# A Helical Minibinder on a DUF3303 Domain

The target was a DUF3303 domain-containing protein from Rhodospirillales. Its binding site combined helix, strand and loop, and offered acidic, small polar and hydrophobic side chains. All structures and binding outcomes described here were computed, and none was measured in an assay.

Target sequence: MKNYIATHSFFSEKLKADCFEAIGSMSEGEIASSMTGERAICQMTWHDGGIGMEMVCWWKAESPDAIIDQLGDMNSFFTTESKELDQTIDFNAMRG

Starting 64-residue binder: SEAEVEEWRRRWREALARRQEAYREVERRGSATEEDERRIARLLEVAKRLHRRYKELEAELARQ

Predicted starting complex, target first:
């Protein structure tokens, strides 16, 4: 699997609100399961609490296509553009 | 079959892309008509049906 930074851009304010409401109605286990597949596994999501129109995710995935597949119904709320990043600097590992 | 699963996945992804393009067209014009809203809603319903079918067939294949 490769590392991707995916940017999710919401289609509208209404769909953004709907997305956060849908996520808020799910248990932590349901959220994690929906973001975990054989071809794509979300590691982290960063957002600003709904102020802006974007969320940023770190994925380990086979391809950008695999990320879209894993997102499933979430694709109704936003578009996703992914960039592969093949180098990593882990400052926490360096700090020991 | 794997070919059947892939065909339904392709149809699902095409419905998603058509809906996304409909949003881009609305953005370019700066407004949405009632026809635009109906088309976007219909494409979502189609995409949901296709995704459900794709996942059902995928699960059937995994059991074989």
């Amino acid at each position: 699997m490769k590392n991707y930074i995916a940017t999710h851009s919401f289609f509208s304010e209404k769909l953004k609100a709907d997305c956060f409401e849908a996520i808020g109605s799910m248990s932590e286990g349901e959220i994690a399961s929906s973001m975990t597949g054989e071809r794509a596994i979300c590691q982290m999501t960063w957002h600003d609490g709904g102020i802006g129109m974007e969320m940023v995710c770190w994925w380990k995935a086979e391809s950008p296509d695999a990320i879209i597949d894993q997102l499933g119904d979430m694709n109704s709320f936003f578009t996703t553009e992914s960039k592969e990043l093949d180098q990593t600097i882990d400052f926490n590992a360096m700090r020991g | 079959s794997e070919a059947e699963v892939e065909e339904w996945r392709r149809r699902w992804r095409e419905a998603l892309a058509r809906r996304q393009e409909a949003y881009r067209e609305v953005e370019r014009r700066g407004s949405a008509t009632e026809e635009d809203e109906r088309r976007i809603a219909r494409l979502l319903e189609v995409a949901k049906r296709l995704h459900r079918r794709y996942k059902e067939l995928e699960a059937e294949l995994a059991r074989q």

Binder helix 1 supplied most of the starting contacts, running from the target's D65 and D69, past G72, N75 and S76, to F11, L15 and T79. Helix 2 added H51, which lay against target G72. Each mutant was built on the running best and compared with it.

## The surface around target D69

The first mutant combined R13M and Y23V. Binder R13 had formed salt bridges with target D65 and D69 and packed against I68, while binder Y23 had rested on target F11 and L15. Next to the running best, this mutant was predicted to bind far worse, and it could not be placed reliably on the target. Methionine cannot pair with aspartates and valine has little reach, so either replacement could have been responsible.

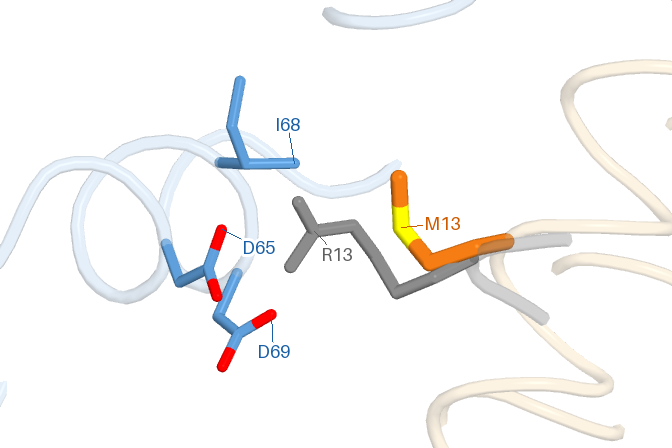
R13M beside target D65, I68 and D69, with the old side chain gray, the new one orange and target residues blue. These views use one predicted model apiece and draw its polar contacts as dashes; the text follows the consensus of the predictions, so the two can differ.

R13Y, L16F and Q20M followed. Binder R13 had paired with the two aspartates, L16 had lain against target N75, and Q20 had touched target F11 and T79. Together the replacements greatly weakened predicted binding and left no trustworthy model of the complex. Loss of the arginine's charge was again a plausible cause, although added bulk at 16 or the missing amide at 20 may have contributed.

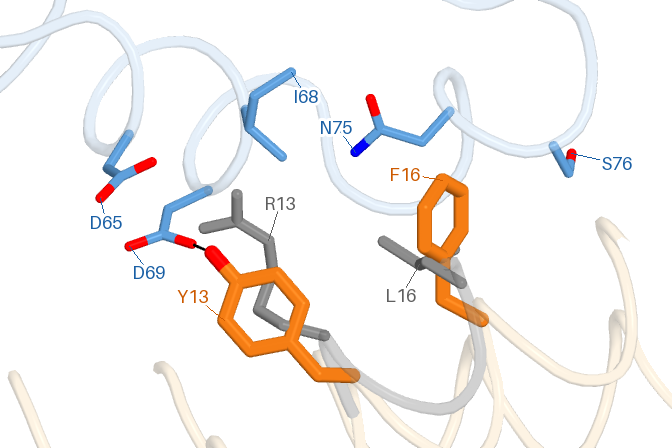
R13Y and L16F with target D65, I68, D69, N75 and S76.

The next mutant carried R9Y, W12N and H51T. Binder R9 had formed salt bridges with target D65 and D69, W12 had covered D69 and G72, and H51 had also met G72. According to the prediction, it bound far worse than the running best, with an uncertain placement. Glycine leaves backbone exposed for flat rings to cover, so losing two rings along with a charge probably removed too much support.

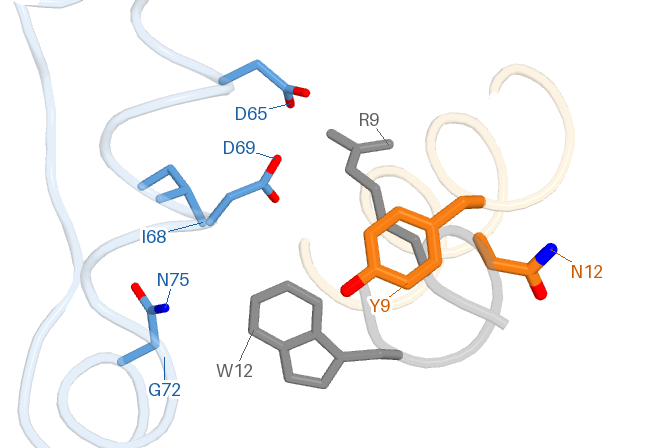
W12N and R9Y, laid onto the earlier design's pose, with target D65, I68, D69, G72 and N75.

E27K and Y54W altered two binder residues that had made no steady target contact. Binding was expected to be far stronger than the running best's, and both replacements were carried forward. W54 now packed against target D69, suggesting that the larger ring let helix 2 reach further. K27 made no steady contact in this model, though its charge may have suited the acidic target, and the two effects were not separated.

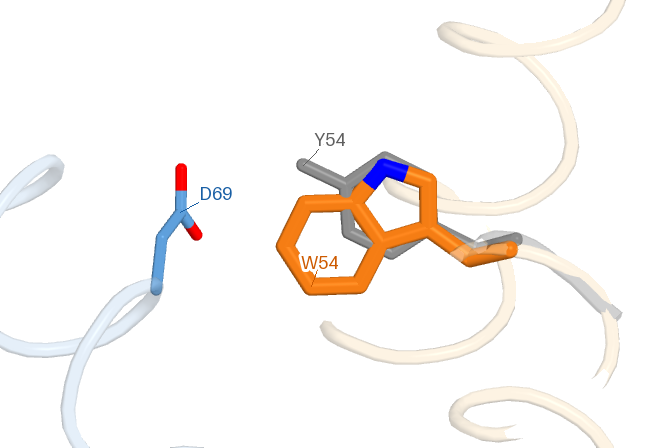
Y54W with target D69.

## The surface around target F11 and S76

R19Y was paired with R24L. Binder R19 had packed on target S76 and hydrogen-bonded to its backbone, whereas R24 had had no lasting contact. The target was predicted to find this mutant a tighter partner, and it became the running best. Y19 kept both S76 interactions and reached target F11, while L24 settled against F11 and T79. Binder Q20 exchanged its T79 contact for hydrogen bonds to the backbone of target N75 and F78. Better burial of the F11 ring and these new bonds probably explained the gain.

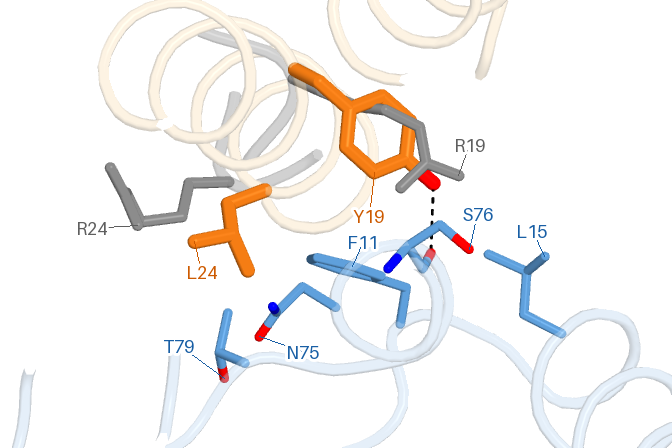
R19Y and R24L with target F11, L15, N75, S76 and T79.

L24A and K48F changed the binder leucine lying on target F11 and T79 and a lysine that had only grazed target D73. Against the running best, the mutant bound worse in the model. F48 packed on target D73 and S76, and binder H51 gained a hydrogen bond to D73, but A24 lost its hold on the target. The new contacts apparently did not compensate for the missing leucine, although removing a positive charge near D73 may also have mattered.

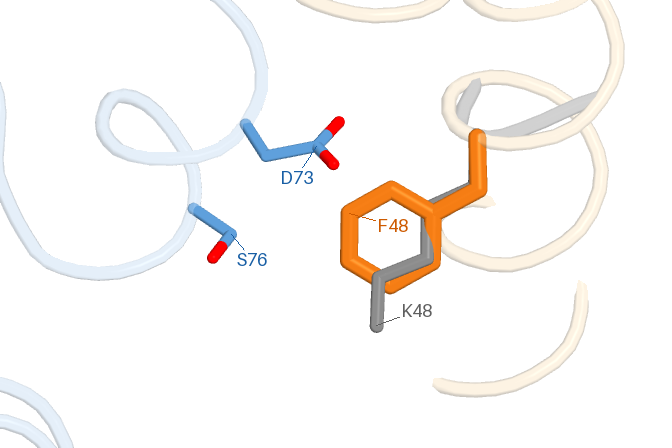
K48F with target D73 and S76.

R9F and Y23F introduced two phenylalanines. In the running best, binder R9 had packed and formed a salt bridge with target D69, and Y23 had touched target F11 and L15. The pair sharply weakened predicted binding, and no dependable pose emerged. The lost salt bridge was a likely cause, but the tyrosine's polar tip had gone too and could not be discounted.

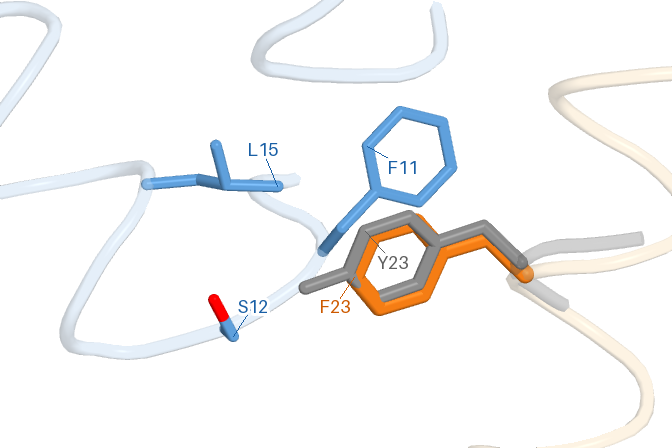
Y23F with target F11, S12 and L15.

Y19H and L24R replaced two binder residues on target F11, of which Y19 had also engaged S76 and L24 had also touched T79. The calculation had this mutant binding far worse than the running best. H19 still packed on S76 but lost F11 and the backbone hydrogen bond, while R24 merely brushed T79. Binder Q20 also lost its bond to target F78. The shorter ring and the charged side chain seemed to undo both the hydrophobic cover and nearby polar bonding.

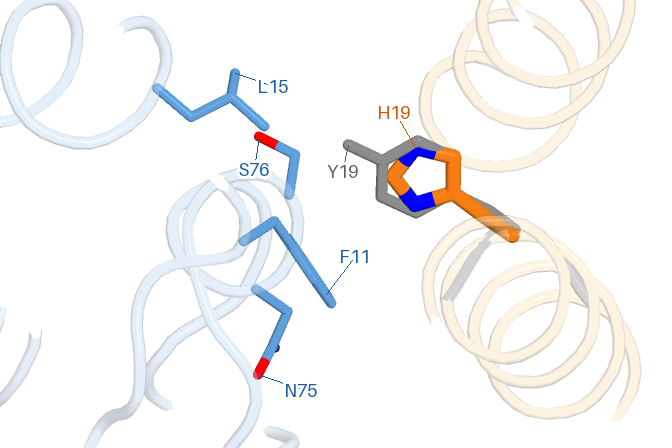
Y19H with target F11, L15, N75 and S76.

Y23I and K27W came next. Binder Y23 had spanned target F11 and L15, and K27 had by now acquired a hydrogen bond to the backbone of target F10. Expected binding was weaker than the running best's. I23 reached only F11, W27 scarcely met F11 and lacked the hydrogen bond, and binder L24 lost target T79. Isoleucine was probably too short, and tryptophan a poor substitute for a flexible hydrogen-bond donor.

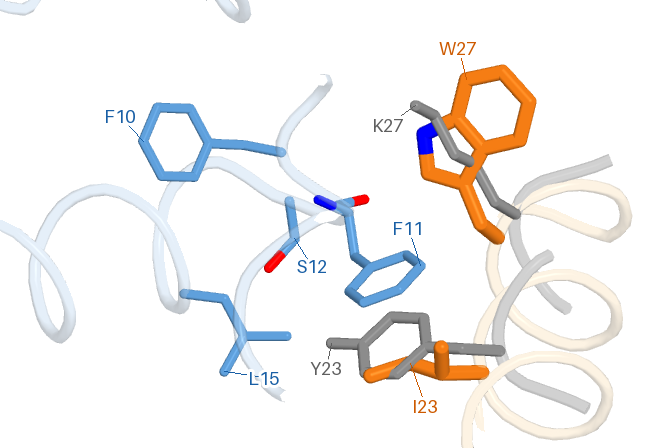
Y23I and K27W with target F10, F11, S12 and L15.

E21A, Y23R and R29K were then combined. Of the original binder residues, only Y23 had held the target, at F11 and L15. The model made this mutant a tighter partner, and all three replacements passed into the running best. R23 preserved both contacts, binder K27 gained packing on F11, and A21 and K29 remained unengaged. Arginine can lay its long chain over hydrophobic groups while leaving its charge exposed, and the more positive binder may have suited the target, but no replacement was tested alone.

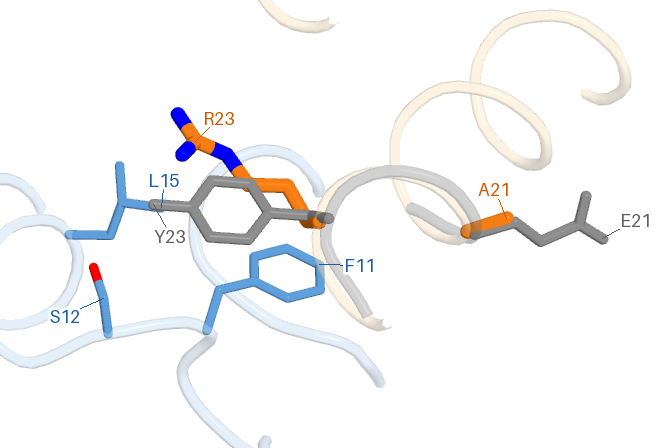
Y23R and E21A with target F11, S12 and L15.

## The two binder helices

E34G and A47T changed helix 2 positions that had no steady target contact. Next to the running best, the mutant was predicted to bind about equally well and was not retained. Neither new residue engaged the target, which probably explained the indifference.

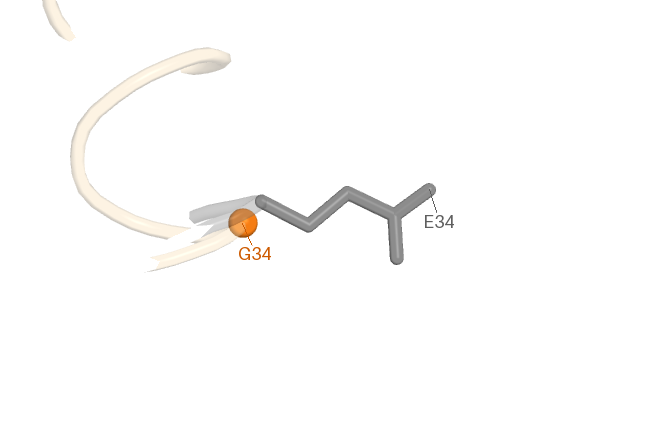
E34G, with no target residue close enough to draw.

E25R, E45S and L57A likewise replaced binder residues outside the contact surface. They left predicted binding essentially as it was and were set aside. No contacts formed, suggesting that extra positive charge was not useful everywhere.

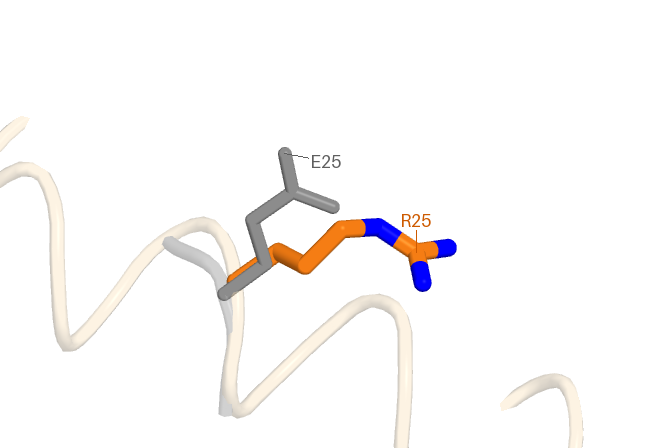
E25R, with no target residue nearby.

R28A, E34G and E45S removed three charged binder side chains, none with a regular target partner. According to the prediction, this mutant bound much like the running best, which stood. The smaller residues also made no contacts, so these charges appeared dispensable together.

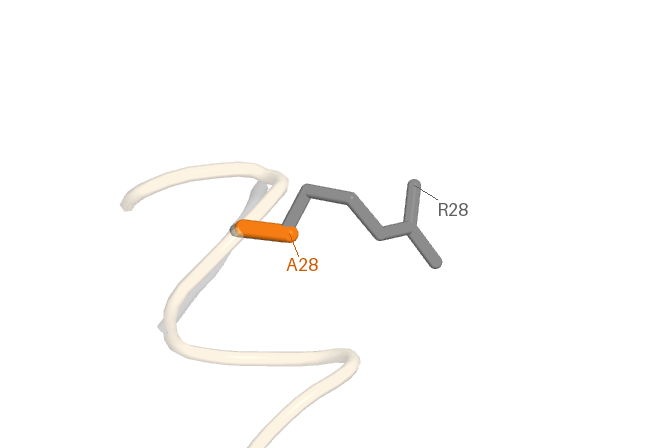
R28A, with no target residue in range.

E2R, E25R and A41E altered charges at binder positions that had not held the target. Expected binding was on par with the running best's, and the mutant was dropped. The new side chains found no partners, presumably being too distant for salt bridges.

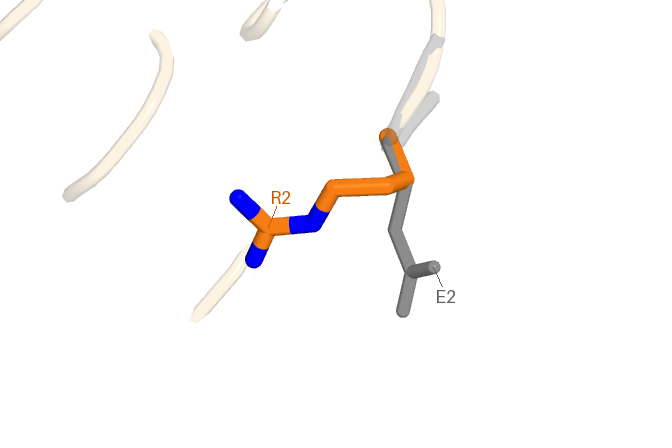
E2R, without neighboring target residues.

E25R and E34G were also tried as a pair, replacing two unengaged binder glutamates. The target was predicted to find a virtually unchanged partner, so the running best remained. Both positions stayed out of contact.

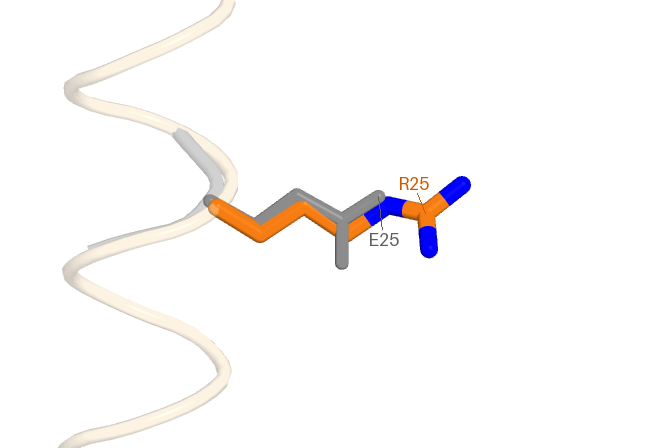
E25R, with no target residue close enough to show.

D36E and A47T slightly enlarged two noncontacting residues of helix 2. Beside the running best, the mutant bound about as well in the model and was not adopted. The added atoms apparently did not reach the target.

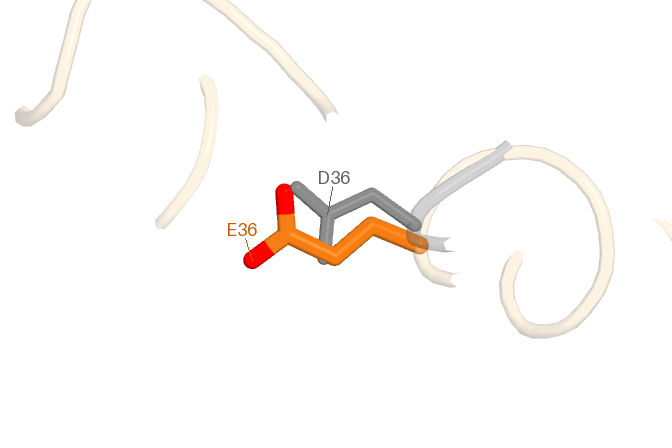
D36E, with no target residue in the vicinity.

E45S and A47T placed hydroxyl groups at binder positions without target partners. Computed binding hardly moved, and neither replacement was kept. Neither hydroxyl found a steady bond across the interface.

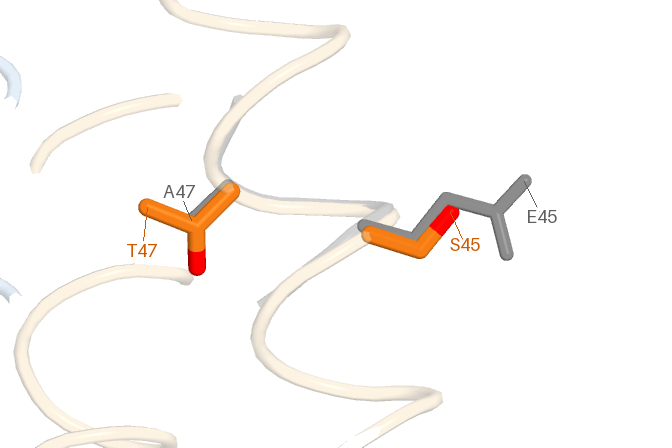
E45S and A47T, with no target residue nearby.

R9S and R23M replaced the binder arginines that had paired with target D69 and packed on target F11 and L15, respectively. The prediction had this mutant binding worse than the running best, and it was discarded. S9 only grazed D69, and M23 kept F11 but lost L15. Binder W12, R13 and Q20 gained packing on target I68, D65 and T79, respectively, which apparently did not offset the lost salt bridge and L15 contact.

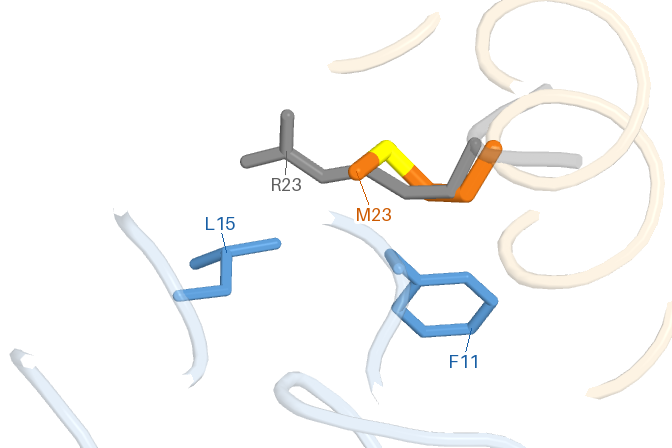
R23M with target F11 and L15.

A41E and A47T replaced two binder alanines that had lacked steady contacts. Binding was expected to roughly match the running best's, which was retained. Both new side chains stayed clear of the target, consistent with that result.

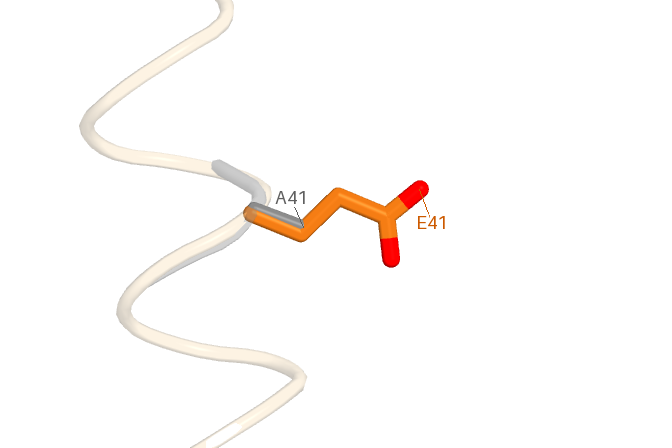
A41E, with no target residue close enough to draw.

## The complete interface

The best design overall carried R19Y, E21A, Y23R, R24L, E27K, R29K and Y54W. It was predicted to bind far better than the starting design, with a confidently modelled interface.

Final sequence: SEAEVEEWRRRWREALARYQAARLEVKRKGSATEEDERRIARLLEVAKRLHRRWKELEAELARQ

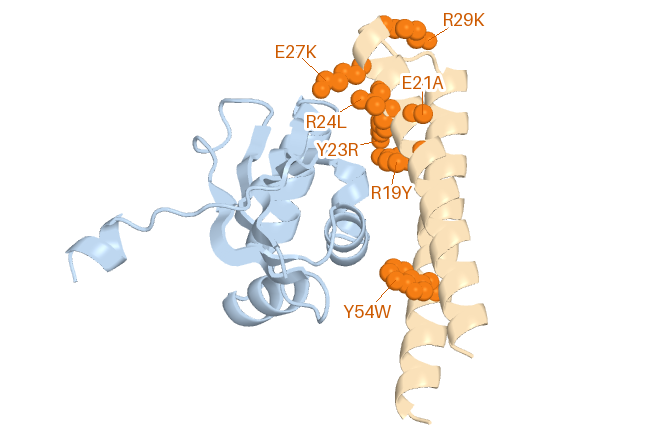
The final complex, with the target pale blue, the binder pale orange and side chains that differ from the start as orange spheres.

Because replacements were always made in groups, preferences at single positions remained inferences. At the acidic end, the predictions favored binder arginines at 9 and 13, both pairing with target D69 and R13 also with D65. Every mutant lacking either was predicted to bind worse. The favored design also laid rings over target D69 and G72, through binder W12, H51 and W54, and kept L16 against target N75.

Toward the other end, the predictions favored surrounding target F11 while hydrogen-bonding to exposed backbone. Binder Y19 bonded to target S76, Q20 to N75 and F78, and K27 to F10. Binder position 24 suited leucine, covering target F11 and T79, while position 23 suited a long, polar-tipped side chain, such as arginine or tyrosine, that reached both F11 and L15.

The predictions argued against neutralizing the arginines at 9 and 13, shortening the side chains around target F11, or placing purely hydrophobic residues at binder position 23. Mutants confined to positions that stayed out of contact offered no predicted gain.